# Fitting a minibinder to an HxlR family regulator

The binder covers a largely helical surface of its target, an HxlR family transcriptional regulator. Leucine, valine and tryptophan side chains lie beside low patches of glycine and alanine, with a few charged residues among them.

Target sequence: MSPVIQVPVTRADRDTCDVSGVLSRVGEKWSVLILALLAERPYGFNELDRAVEGLSRRILTRTLRLLEADGLIEREVTETPARVEYRITGLGRSLLPLVLAIGRWAVEHAGEIAAAQARFTDAGRASHEG

Starting binder, 73 residues: DDDDDDDDDDSPFTRLIRFALAVAAIEYARENGASPREVAAALELLDSMSPRELRRAARDHRKFFRAIFRRNA

Predicted complex (target, then binder):
């Protein structure tokens, strides 16, 4: 019996079914910031922590782990001195400009999108005859 | 009464606008030489902004970032 698209177990499954996991990552602003920093040069964890003082270490750790899991950055361990450095991969470097372009598009059209949503919501309320 | 702006979850549209402004902040900083610390502060500010504030900032995002990165002077 070949399994056919099996166990899409939950809503979380559909979010990670294909490229949606990567898109979720790069749709998070801290992920984009970290990618942009690493595109300029490698950083150690403490360097990133100091550079982005508003980001908690917990969020930084999670962001780095998720980006590494998606192949967008890589972690490099050095031993003299013992430290961890992060650097952007070729994959991450190819994705970053696309993410920035999408953000630029969204900000340029935010007003149009808001207006359309308002009209749709008004129409939806009118059709909800409750 | 309620802090309507802070329902901890953003609507999908609010999340899009916050993300879009964050990307715009990053691009503005790269074009104008803002430090990583300044960009991170801007992103933190975006986290605290209500949907109404976000829409207002998005109307003229370059003016908004000029003010918060102090590029007027």
């Amino acid at each position: 019996m070949s399994p056919v698209i099996q166990v899409p177990v939950t809503r979380a499954d559909r979010d990670t079914c294909d490229v949606s996991g990567v898109l979720s990552r790069v749709g998070e602003k801290w992920s984009v910031l970290i990618l942009a920093l690493l595109a300029e040069r490698p950083y150690g964890f403490n360097e990133l922590d100091r550079a982005v003082e508003g980001l908690s270490r917990r969020i930084l750790t999670r962001t780095l782990r998720l980006l590494e899991a998606d192949g967008l950055i890589e972690r490099e361990v050095t031993e003299t001195p013992a430290r961890v450095e992060y650097r952007i991969t070729g994959l991450g470097r190819s994705l970053l400009p696309l993410v920035l372009a999408i953000g630029r598009w969204a900000v340029e059209h935010a007003g149009e999108i808001a207006a359309a949503q308002a009209r749709f919501t008004d129409a939806g309320r009118a059709s909800h005859e409750g | 009464d309620d802090d309507d702006d802070d329902d901890d979850d953003d609507s999908p549209f609010t999340r899009l606008i916050r993300f879009a402004l964050a990307v715009a902040a990053i691009e503005y900083a790269r074009e104008n030489g803002a430090s990583p610390r300044e960009v991170a502060a801007a992103l933190e500010l975006l986290d605290s902004m209500s949907p109404r504030e976000l829409r207002r900032a998005a109307r003229d995002h370059r003016k908004f970032f000029r003010a918060i990165f102090r590029r007027n002077a």

Every structure and binding outcome here comes from computation, and none has been measured. Each variant makes one or more swaps in the working design, the best binder so far, and is compared with it.

## Helices 1 and 2: the main binding face

Problem: What does Ile26Phe do to affinity for the target?

Solution: It lowers predicted affinity, so Ile26 stays. This helix 1 isoleucine rests on target Val32 and Leu33. The ring instead meets target Ala36 and Leu100, and binder Glu27 loses its contact with that leucine. The larger side chain seems to fit the original site poorly.

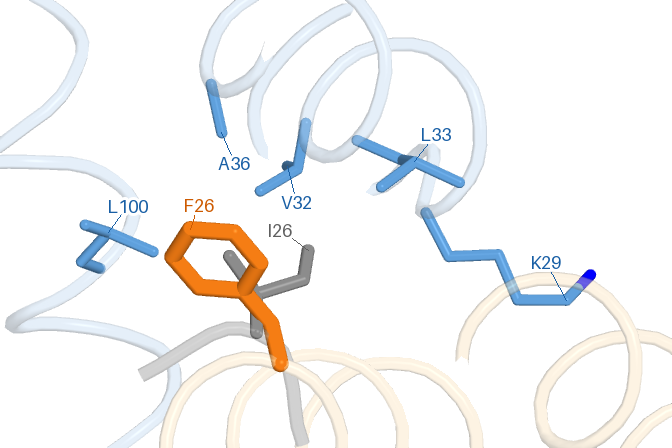
Ile26Phe near target Val32, Leu33, Ala36 and Leu100, with the old side chain gray, the new one orange and target residues blue. In every panel, a dashed line is a polar contact in that particular model; the text goes by what most predictions agree on, which may be fewer bonds.

Problem: How does Phe19Met look for binding?

Solution: Poor; predicted binding deteriorates sharply. From helix 1, Phe19 spans target Val26, Gly27, Glu28, Val32 and Val99. With methionine, the binder cannot be placed reliably. A flexible chain probably cannot replace the broad ring, which is retained.

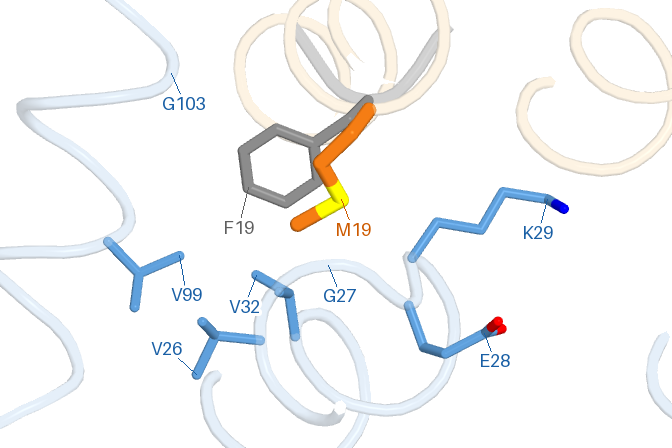
Phe19Met near target Val26, Gly27, Val32 and Val99.

Problem: Is it true or false that Leu16Ile + Ile17Tyr + Phe19Leu + Ala40Trp makes a weaker binder?

Solution: True, it is predicted to be far weaker and is dropped. Binder Leu16 and Ile17 originally touch target Ala106 and Ala110, while Ala40 on helix 2 meets target Trp30 and Val52. No dependable complex emerges. Losing the ring at 19 or crowding position 40 could contribute, but neither is isolated.

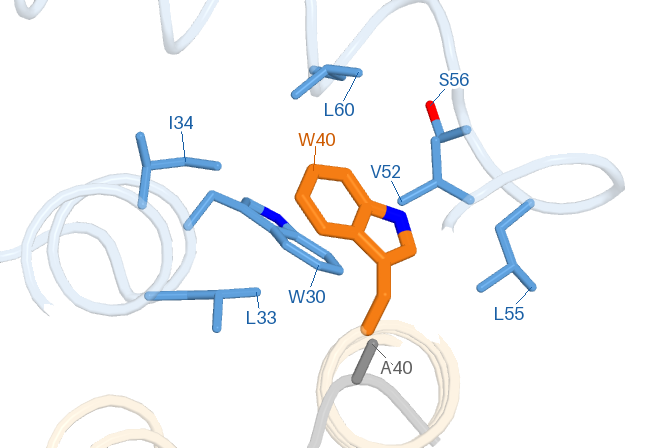
Ala40Trp near target Trp30, Leu33 and Val52.

Problem: Would the Ile26Arg variant bind more weakly than the working design, or more strongly?

Solution: Much more weakly, by prediction, so isoleucine stays again. The variant's placement is uncertain, but a charge probably suits the nonpolar target Val32 and Leu33 badly.

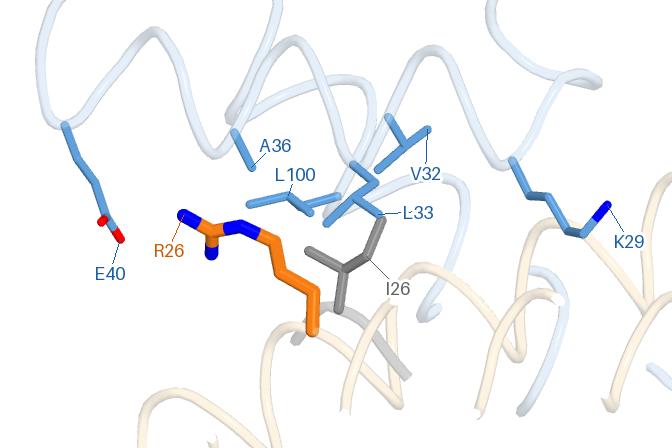
Ile26Arg near target Val32, Leu33 and Glu40.

Problem: How would you rate Asp47Tyr as a modification to binding?

Solution: Very harmful in the prediction. Asp47 on helix 2 forms a salt bridge with target Lys29, whereas the tyrosine variant yields no trustworthy arrangement. The lost charge pairing or the added bulk may be responsible, and aspartate remains.

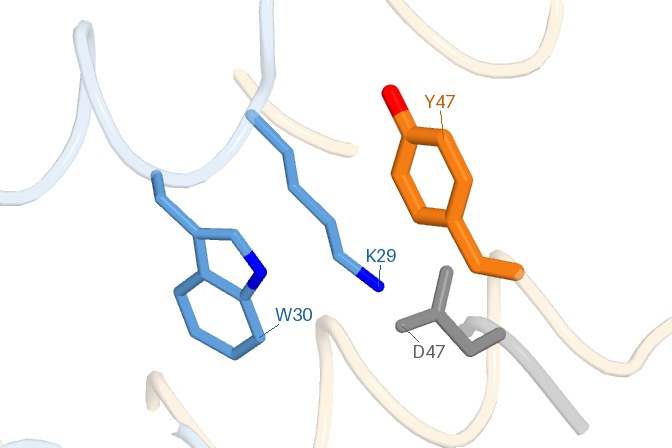
Asp47Tyr beside target Lys29 and Trp30.

Problem: Does the Ala20Gly variant bind less well than the working design?

Solution: No, it is predicted to bind better and becomes the working design. Binder Ala20 presses against target Gly103, Ala106 and Val107, which glycine only brushes, and binder Phe19 now reaches target Gly103. Glycine usually costs helix stability, but removing the methyl may let these helices settle closer.

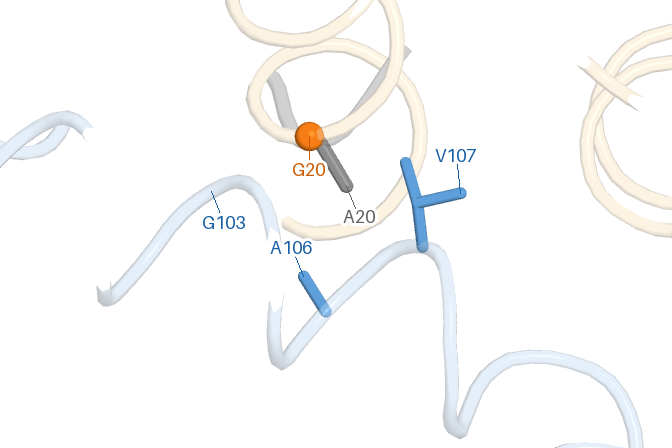
Ala20Gly opposite target Gly103, Ala106 and Val107.

Problem: What does Ile17Leu do to affinity?

Solution: It leaves predicted affinity about unchanged, and Ile17 stays. A firm contact with target Ala110 gives way to glancing ones with Ala106 and Ala110, apparently an even trade between similar side chains.

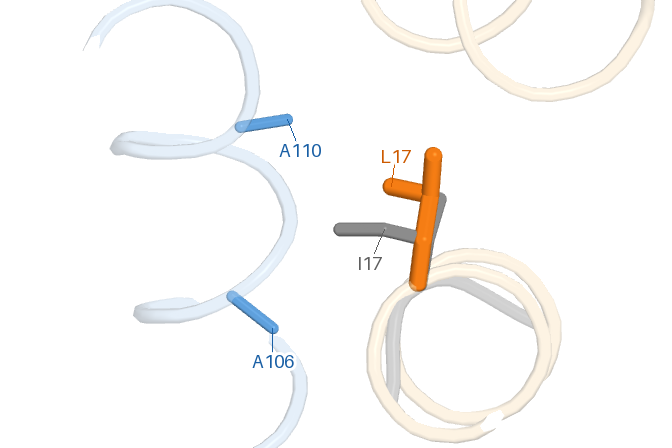
Ile17Leu beside target Ala106 and Ala110.

Problem: How does Phe19Leu + Ala22Gly + Arg37Ser + Ala58Met look for binding?

Solution: Poor; modelled binding falls steeply, and none is kept. Binder Leu19 only grazes the ring's former site, and Gly22 loses contact with target Lys29. Binder Ser37 gives up a salt bridge to target Glu53 but adds hydrogen bonds to the backbone of target Arg50 and Ala51. Binder Met58 settles against target Val107 and Ala110, and binder Leu16 gains target Trp105. The losses seem to outweigh the gains, though no single swap can be blamed.

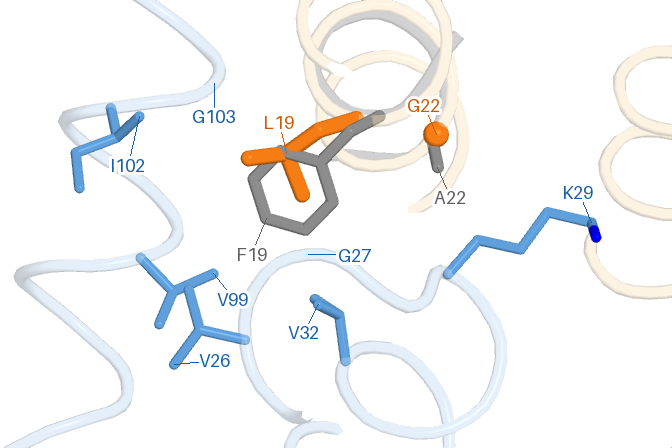
Phe19Leu + Ala22Gly near target Val26, Lys29, Val32 and Val99.

Problem: Is it true or false that Leu43Phe makes a weaker binder?

Solution: False, it is predicted to be stronger, and Phe43 is carried forward. At this helix 2 position, both side chains touch target Lys29, Trp30 and Leu33. The unchanged partners do not explain the gain, though a ring may cover them more fully.

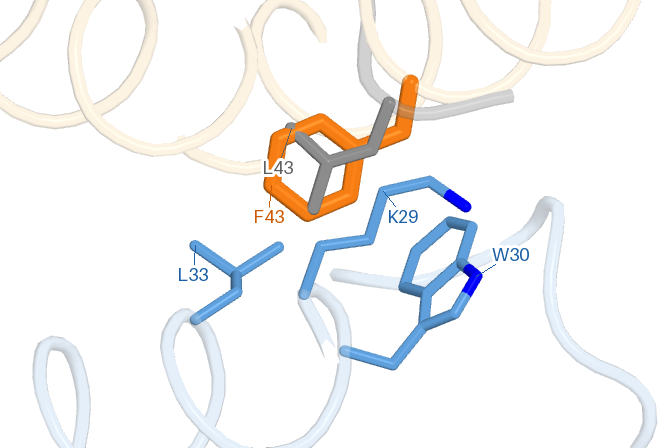
Leu43Phe against target Lys29, Trp30 and Leu33.

Problem: Would Glu27Leu + Arg30Ile + Arg37Phe + Phe43His bind more weakly than the working design, or more strongly?

Solution: Far more weakly, as computed, so it is set aside. Binder positions 27 and 30 lose their salt bridges to target Arg104 and Glu40. Binder Phe37 lies against target Glu53, and binder His43 keeps the same neighbours with a more polar ring. Lost charge pairs and poorer nonpolar packing are both plausible causes.

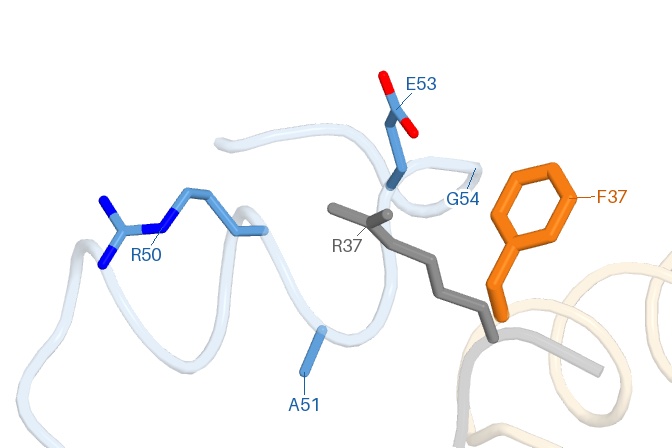
Arg37Phe near target Arg50, Ala51 and Glu53.

Problem: How would you rate Leu16Phe + Phe19Trp + Arg30Met + Ala40Val?

Solution: Beneficial for predicted binding, and all four join the working design. Binder Phe16 reaches target Trp105 as well as Ala106. Binder Trp19 covers target Gly27, Val99, Ile102 and Gly103 and donates a hydrogen bond to the backbone of target Val26, which a phenylalanine ring cannot do.

Binder Met30 trades arginine's polar links, including the bridge to target Glu40, for contact with target Leu100. Binder Val40 still meets target Trp30 and Val52, while binder Val23 and Glu27 gain target Val32 and Leu100, respectively. Fuller packing and the new bond probably help, but the credit belongs to the set.

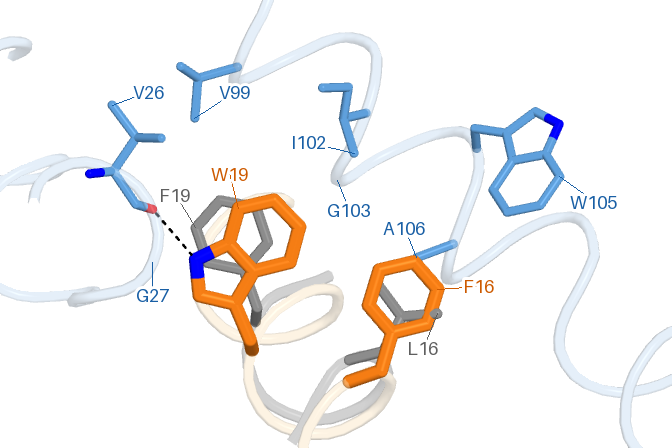
Leu16Phe + Phe19Trp near target Val26, Val99, Ile102 and Trp105.

Problem: Does the Gly20Leu variant bind less well than the working design?

Solution: Yes, far less well in the prediction, so Gly20 stays. Leucine contacts target Ile102 and Ala106, but binder Phe13 loses target Ala110 and Ala114, and binder Phe16 loses target Trp105. Bulk here likely wedges the helices apart, consistent with glycine also outperforming alanine.

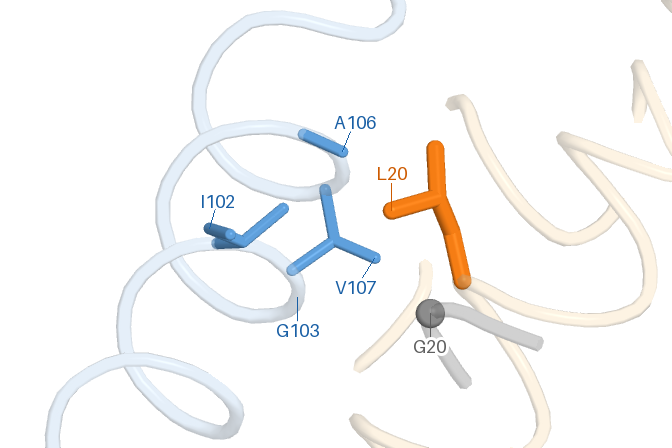
Gly20Leu opposite target Ile102, Gly103, Ala106 and Val107.

## Helices 3 and 4: the flank

Problem: What does Arg55Tyr do to affinity?

Solution: Predicted affinity stays about level, and Arg55 remains. From helix 3, arginine skims target Ala114, while tyrosine lies against target Gly111 and Ala114. The added contact brings no evident benefit.

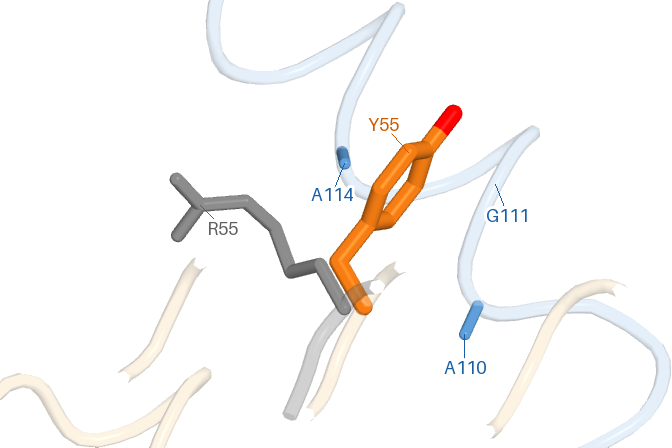
Arg55Tyr near target Ala110, Gly111 and Ala114.

Problem: How does Ala58Leu look for binding?

Solution: Unremarkable, with modelled binding essentially unchanged, so Ala58 stays. Leucine keeps alanine's contact with target Val107 and adds Ala110. This helix 3 site seems to have room for bulk without needing it.

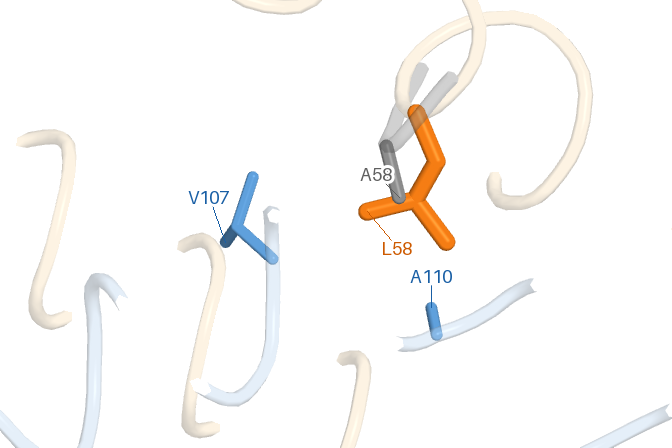
Ala58Leu beside target Val107 and Ala110.

Problem: Is it true or false that His61Phe makes a weaker binder?

Solution: False; predicted binding barely shifts, and His61 is retained on helix 4. Both rings touch target Val107, and phenylalanine also reaches Glu108, whose charge probably offers little to a nonpolar ring.

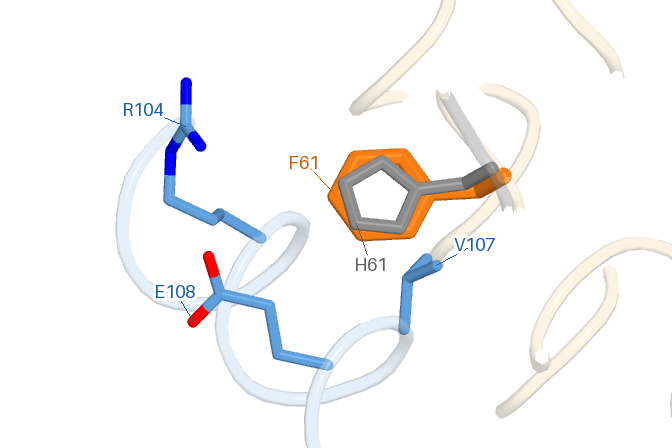
His61Phe near target Arg104, Val107 and Glu108.

## The start of helix 1 and the end of helix 2

Problem: Would Phe16Leu + Ile17Phe + Phe43Val + Asp47Gln bind more weakly than the working design, or more strongly?

Solution: It is expected to bind far more weakly and is discarded. Binder Leu16 loses target Trp105, binder Val43 loses target Leu33, and binder Gln47 touches target Lys29 without a salt bridge. Binder Phe13 and Glu27 also shed contacts. New ones, from binder Phe17 to target Ile113 and binder Val40 to target Gly54, apparently cannot compensate. Each swap's share is unknown.

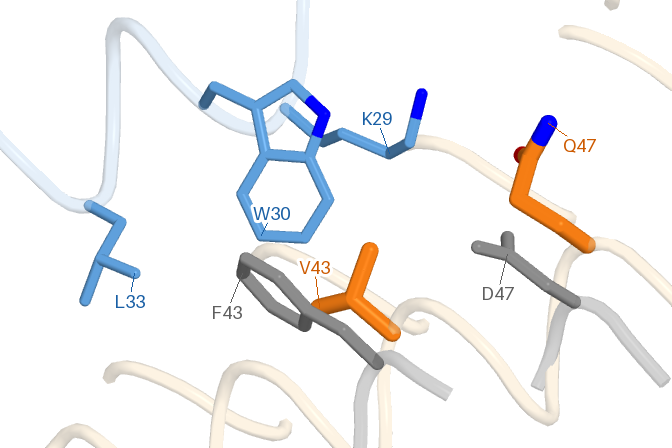
Phe43Val + Asp47Gln beside target Lys29, Trp30 and Leu33.

Problem: How would you rate Phe13Tyr?

Solution: Roughly neutral for predicted binding, so Phe13 stays. Either ring covers target Ala110, Ile113, Ala114 and Gln117. Tyrosine adds a hydrogen bond to the backbone of target Ala110, and binder Phe16 gains target Ile113. The bond may merely repay the cost of taking the hydroxyl out of water.

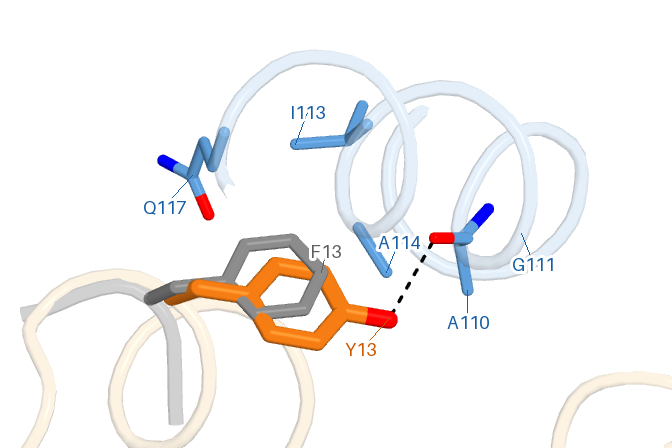
Phe13Tyr near target Ala110, Ile113, Ala114 and Gln117.

## The whole interface

The best design carries Leu16Phe + Phe19Trp + Ala20Gly + Arg30Met + Ala40Val + Leu43Phe. It is predicted to bind far better than the starting binder, and its interface is modelled with confidence.

Final sequence: DDDDDDDDDDSPFTRFIRWGLAVAAIEYAMENGASPREVVAAFELLDSMSPRELRRAARDHRKFFRAIFRRNA

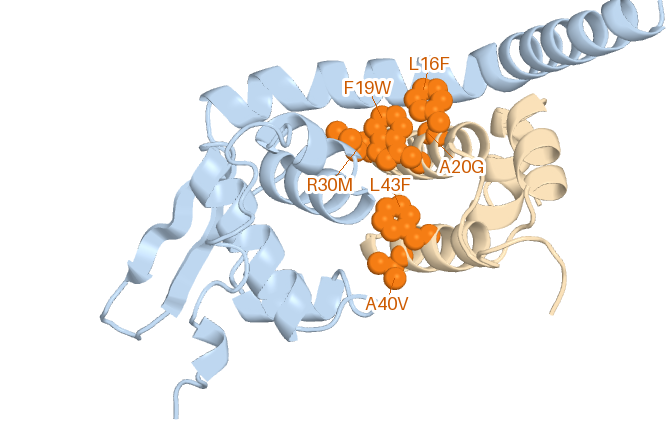
The final complex, with the target pale blue, the binder pale orange and side chains that differ from the start as orange spheres.

The predictions favor a mostly nonpolar face on binder helices 1 and 2. The clearest gains are glycine at 20, opposite target Gly103 and Ala106, and phenylalanine at 43, against target Lys29, Trp30 and Leu33. Position 19 appears to want a large aromatic, with Trp19 favored as part of a set with binder Phe16, Met30 and Val40. Isoleucine suits 26, and either phenylalanine or tyrosine serves at 13.

Among the charged residues, the predictions favor keeping binder Asp47 paired with target Lys29. Binder Glu27 and Arg37 bridge to target Arg104 and Glu53, though neither is tested alone. Extra contacts from binder positions 55, 58 and 61 make little difference. The changes to avoid are bulk at 20, methionine and possibly leucine at 19, phenylalanine or arginine at 26, and probably any loss of the negative charge at 47.